Fitting a nanobody to a strand and helices on SecB

How does a binder cover a greasy patch that has charges scattered through it? This site on SecB, a protein-export chaperone from Alphaproteobacteria, mixes leucines and aromatic rings with acidic and basic side chains across strands and helices. Burying the nonpolar surface pays, but each polar group stripped of water needs a new partner.

The target sequence: MNENNTENNQQLAPVVINAQYVRDISFEAPHVPQIFTELKSSPEIAVNVDVQAAKMQDNVFEVTLKIKTEAKVETKTAFLCEVEYGCIAGVNVPAEHVEPILLIEIPRLLFPFARNIIADLTRESGFPPLMINPIDFVGLYHQRLAEMQKQKEAENKTVN

The starting binder, a 124-residue nanobody: QVQLQESGGGLVQAGGSLRLSCTTSGFTNSFGIDSWFRQAPGEEREFVGEINWFGTITRYADSVKGRFTISRDNAKNTFYLQMNSLKTEDTAVYYCARSPYYSLYPDESLYDPWGQGTQVTVSS

None of these binders has been made or tested; all structures and outcomes are computed. Numbering runs sequentially along each chain, without an antibody scheme.

At the start, the binder's CDR3 loop pairs with the backbone of target V51 and A53, CDR2 meets the helix around target E99, and CDR1 sits by target K55. Every change is to the binder, and each variant is compared with the parent sequence, the best design so far.

Would ordering F31→M with P100→G give a better binder?

Prediction: No, a far worse one. In the parent, F31 nestles against target A54, K55, F61 and L102, while P100 only grazes target A53 and A54. The variant has no reliable placement. Losing the ring or loosening CDR3 with glycine could be responsible.

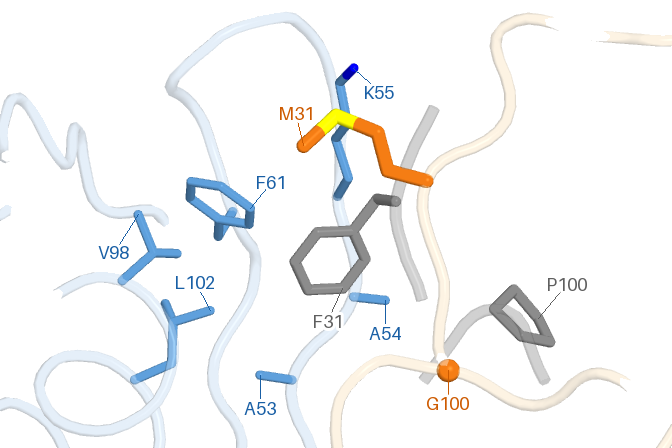
F31→M and P100→G laid onto the parent pose near target A54, K55, F61 and L102, with old side chains gray, new ones orange and target residues blue. Only one of the repeated predictions is pictured each time, with dashes for its possible hydrogen bonds; the text follows the consensus of the predictions, so the two can differ.

Where does a variant with Y101→F and L104→M land relative to the parent sequence?

Prediction: Far below it. In CDR3, Y101 rests on target A54, and L104 fits among target V51, L140 and Y141. Removing a hydroxyl and unbranching a side chain seem mild, yet together they leave the binding geometry uncertain.

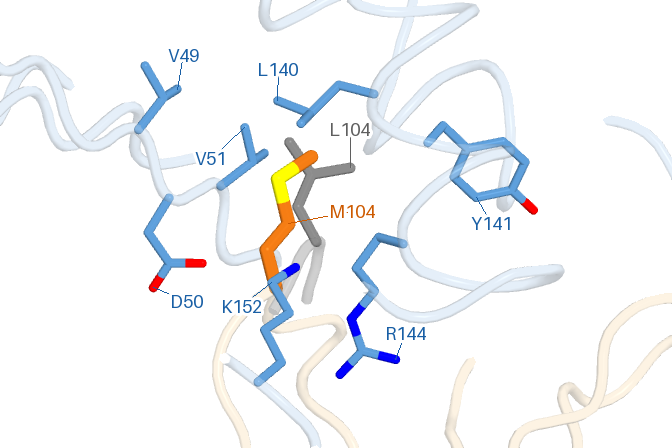
L104→M beside target V51, L140 and Y141.

Is it worth combining F31→D, N52→Y and S103→T?

Prediction: Probably not; binding is expected to fall sharply, with no clear docking. Aspartate brings a charge to F31's largely nonpolar surroundings. Tyrosine adds bulk where N52 brushes target E99, and threonine adds a branch where the backbone of S103 hydrogen-bonds to target R144.

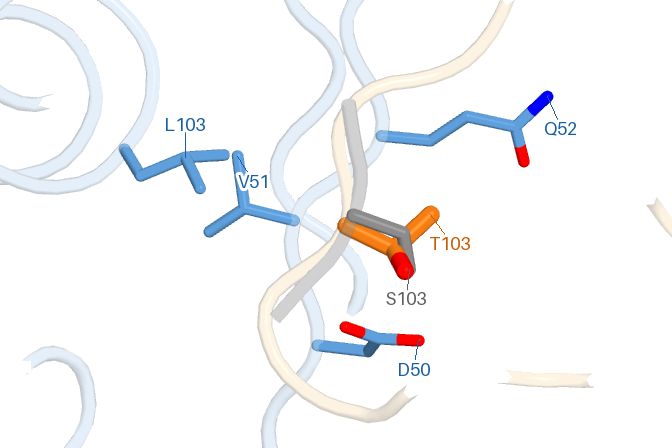
S103→T beside target D50, V51 and Q52.

Do I57→L and Y102→K weaken the interaction?

Prediction: Yes, greatly. I57 lies against target E99, and the Y102 ring covers target E99, L102 and L103. Lysine might pair with the glutamate but probably covers the leucines poorly, and no convincing complex emerges.

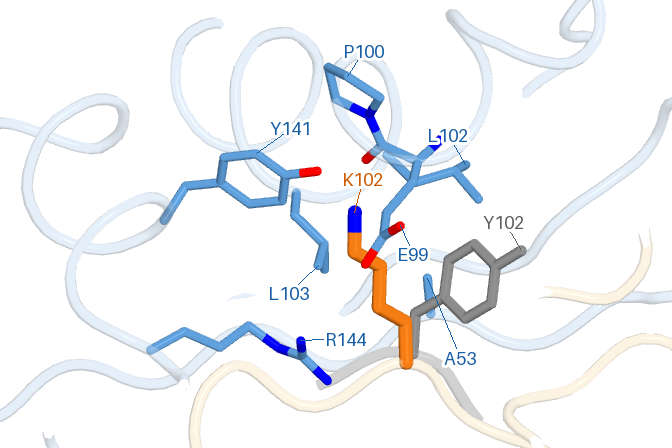
Y102→K laid onto the parent pose near target E99, L102 and L103.

Is the binder improved by P100→L and S103→L?

Prediction: It appears not; modelled binding worsens drastically. Both positions lie along the target strand, with S103 between the two binder residues that pair with it. Leucines may crowd this stretch, though the variant's own contacts are unresolved.

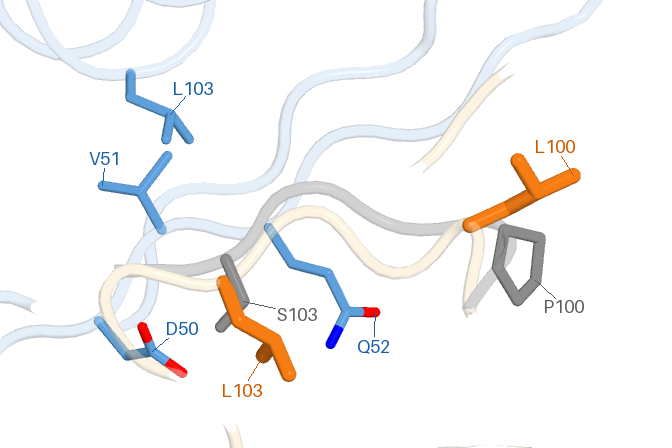
S103→L and P100→L laid onto the parent pose near target D50, V51 and Q52.

Could L104→H, Y105→T and P106→M cost the binder some grip?

Prediction: Yes, much of its computed grip, and the pose becomes doubtful. Histidine brings polarity to L104's hydrophobic seat, threonine lacks Y105's reach across target V49, D50 and E147, and methionine replaces a rigid ring against target R144 and M148. Any of these could hurt.

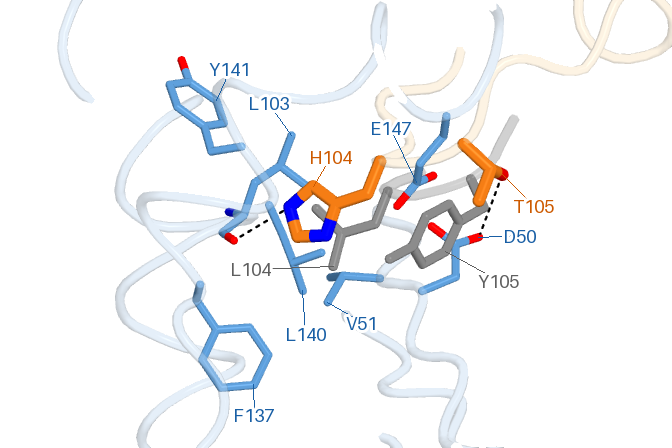
L104→H and Y105→T beside target D50, V51, Y141 and E147.

Would ordering F31→Y, P100→D and Y105→R give a better binder?

Prediction: Yes, a far better one. R105 keeps the backbone hydrogen bond and packing with target D50, gives up target V49, and forms a salt bridge with target E147. A positive charge plausibly suits this acidic spot. Y31 retains only target K55 among the phenylalanine's partners, and D100 skims the strand as proline does. No single change can claim the gain, and all three enter the parent sequence.

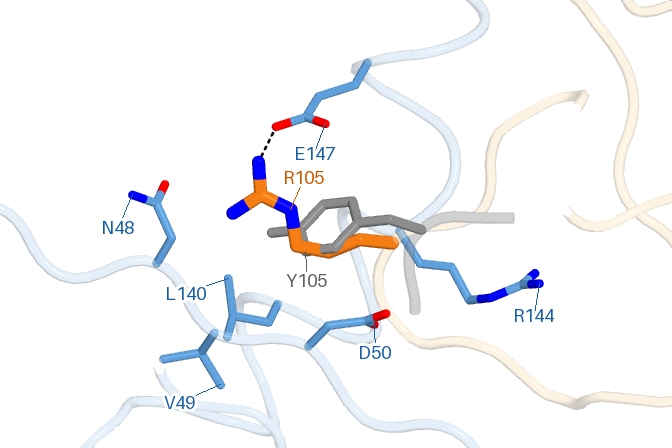
Y105→R beside target V49, D50 and E147.

Where do F54→Y and R105→E land relative to this new parent?

Prediction: Far below it, without a settled pose. Glutamate probably meets repulsion from target D50 and E147, where arginine supplies an opposite charge. In CDR2, tyrosine also adds a hydroxyl to a ring resting on nonpolar target A95 and V98.

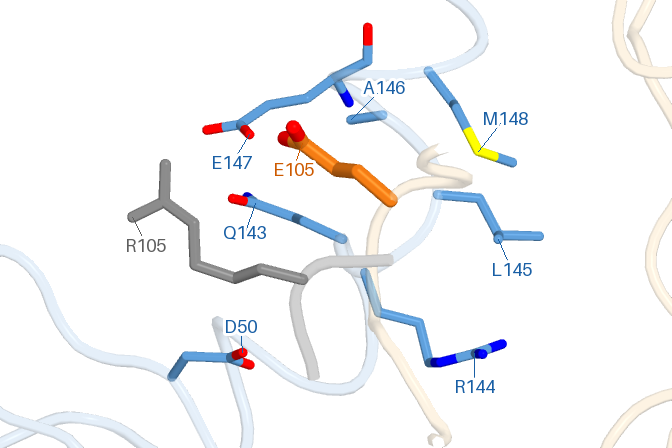
R105→E laid onto the parent pose near target D50, R144 and E147.

Are Y31→F, N52→F and R59→Y worth making?

Prediction: Probably not; a steep fall in binding is expected. R59 makes a salt bridge with target E99 and a hydrogen bond to target Y141. Removing its charge while placing a nonpolar ring near that glutamate may explain the uncertain docking. Position 31, by target K55, simply reverts.

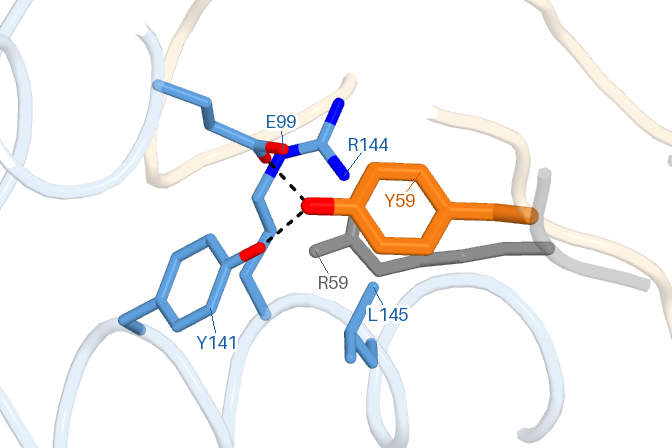
R59→Y beside target E99, Y141, R144 and L145.

Do Y102→K and P106→Q weaken the interaction?

Prediction: Yes, severely. Flexible polar chains replace the tyrosine on target L102 and L103 and the proline on target R144. Lysine at 102 again accompanies an ill-defined complex, suggesting that the ring matters, although it is never changed alone.

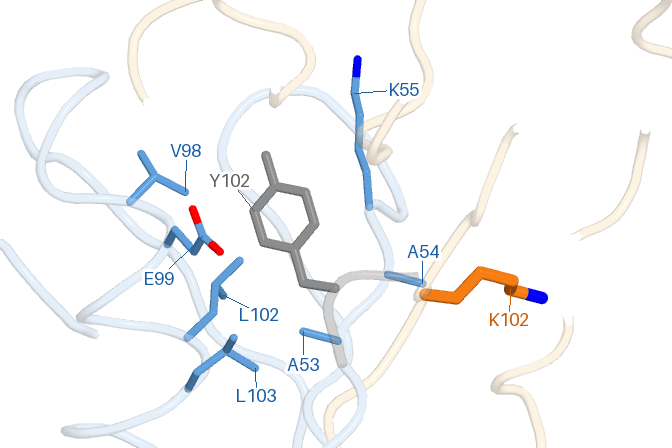
Y102→K laid onto the parent pose near target A53, E99, L102 and L103.

Is the binder improved by N52→E and S103→D?

Prediction: It appears not; computed binding is much worse. N52 sits near target E99, and in this parent S103 hydrogen-bonds to target D50. Each change would put acid beside acid, a likely reason that no dependable pose appears.

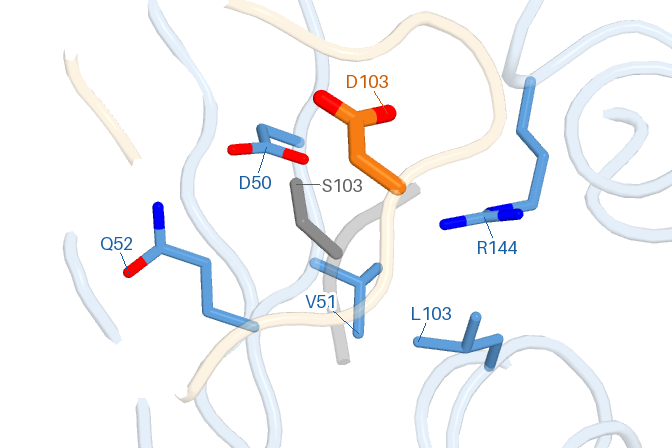
S103→D laid onto the parent pose near target D50, Q52 and R144.

Could F54→Y with P106→E loosen the binder's grip?

Prediction: Yes, the modelled grip loosens greatly. Glutamate might seem a good partner for target R144, which P106 leans on, but the variant cannot be placed with confidence. Lost loop stiffness or the hydroxyl near target A95 and V98 may outweigh any attraction.

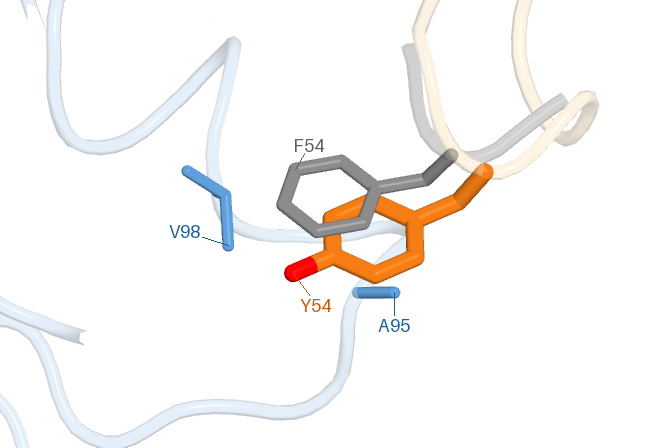
F54→Y laid onto the parent pose near target A95 and V98.

Would ordering F54→Y with R105→Y give a better binder?

Prediction: No, a much worse one, with an unclear binding mode. Restoring tyrosine at 105 forfeits the salt bridge to target E147. The starting binder docks with that tyrosine, however, so suspicion also falls on Y54, now shared by three poor variants.

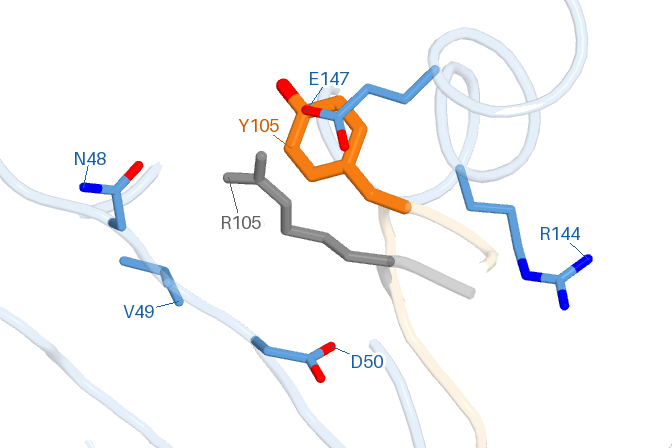
R105→Y laid onto the parent pose near target V49, D50 and E147.

Where does a variant with R59→K, S103→M and P106→S land?

Prediction: Far below the parent, with no trustworthy contacts. Lysine keeps the charge but may not span target E99 and Y141 as arginine does. Methionine removes the hydroxyl beside target D50, and serine removes the ring against target R144.

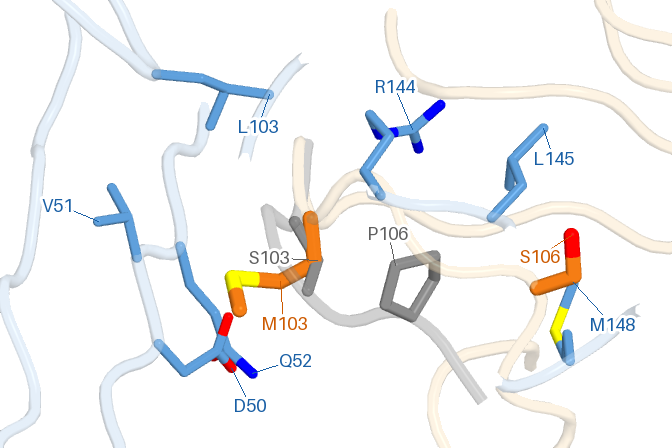
S103→M and P106→S laid onto the parent pose near target D50, R144 and M148.

Is it worth trying Y31→F, Y101→L and L104→Y?

Prediction: Probably not; binding is expected to drop a long way. Yet F31 reaches target F61 and L102 as well as K55, and L101 extends from target A54 to Q52 and A53. Y104 keeps the leucine's contacts, adds packing on target D50 and F137, and hydrogen-bonds to the backbone of target L103 and F137. Elsewhere, binder N52 gains a hydrogen bond to target E99 and binder T56 leaves target A95. These mostly richer contacts do not explain the loss.

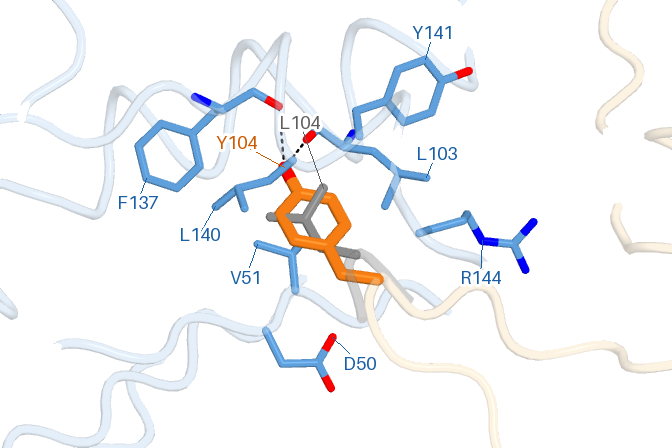
L104→Y beside target V51, L103, F137 and Y141.

Do F54→L and L110→Q weaken the interaction?

Prediction: No, the modelled interaction tightens. L54 keeps target V98 and trades target A95 for K55. L110 only brushes target Q52, and Q110 has no lasting contact, so a polar side chain may suit it. Binder N52 gains a hydrogen bond to target E99, and binder Y101 picks up target Q52. Meanwhile binder T56 leaves target E96, L104 leaves target L140, and R105 loses its salt bridge with target E147. The interface seems to resettle, and either change could be the cause. Both are kept.

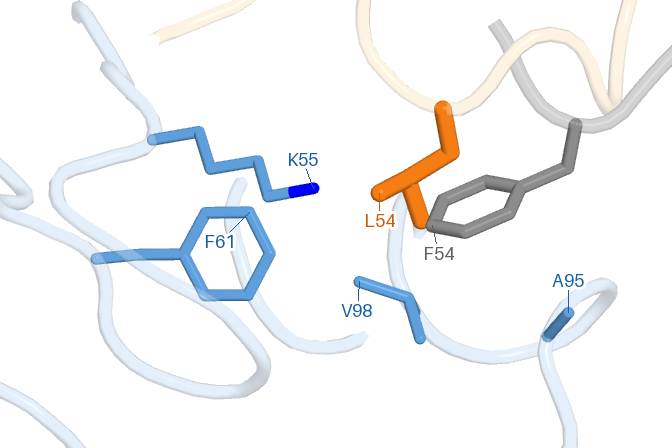
F54→L beside target K55, F61, A95 and V98.

This last variant is the best overall, predicted to bind far better than the start and with a confidently modelled interface. It carries F31→Y, F54→L, P100→D, Y105→R and L110→Q.

Its sequence: QVQLQESGGGLVQAGGSLRLSCTTSGFTNSYGIDSWFRQAPGEEREFVGEINWLGTITRYADSVKGRFTISRDNAKNTFYLQMNSLKTEDTAVYYCARSDYYSLRPDESQYDPWGQGTQVTVSS

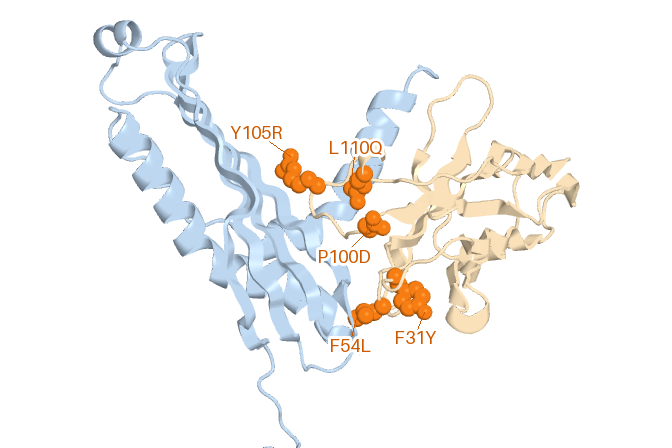
The final complex, with the target pale blue, the binder pale orange and side chains that differ from the start as orange spheres.

What does SecB want from a binder? Every variant combines changes, so preferences at single positions are inferences. The predictions favor a CDR3 that pairs with the backbone of target V51 and A53. It offers an aromatic Y102 against target E99 and L103, a small S103 bonding to target D50, a leucine at 104 against target V51 and Y141, and a rigid P106 on target R144 and M148. Arginine is favored at 105, although its salt bridge appears dispensable.

In CDR2, they favor N52 and R59 as polar partners for target E99, W53 covering target F61 and L102, and a nonpolar residue such as leucine at 54 against target V98. They disfavor variants that set acids beside target D50, E99 or E147, enlarge binder S103, put tyrosine at 54, or give up the rings of Y102 and P106.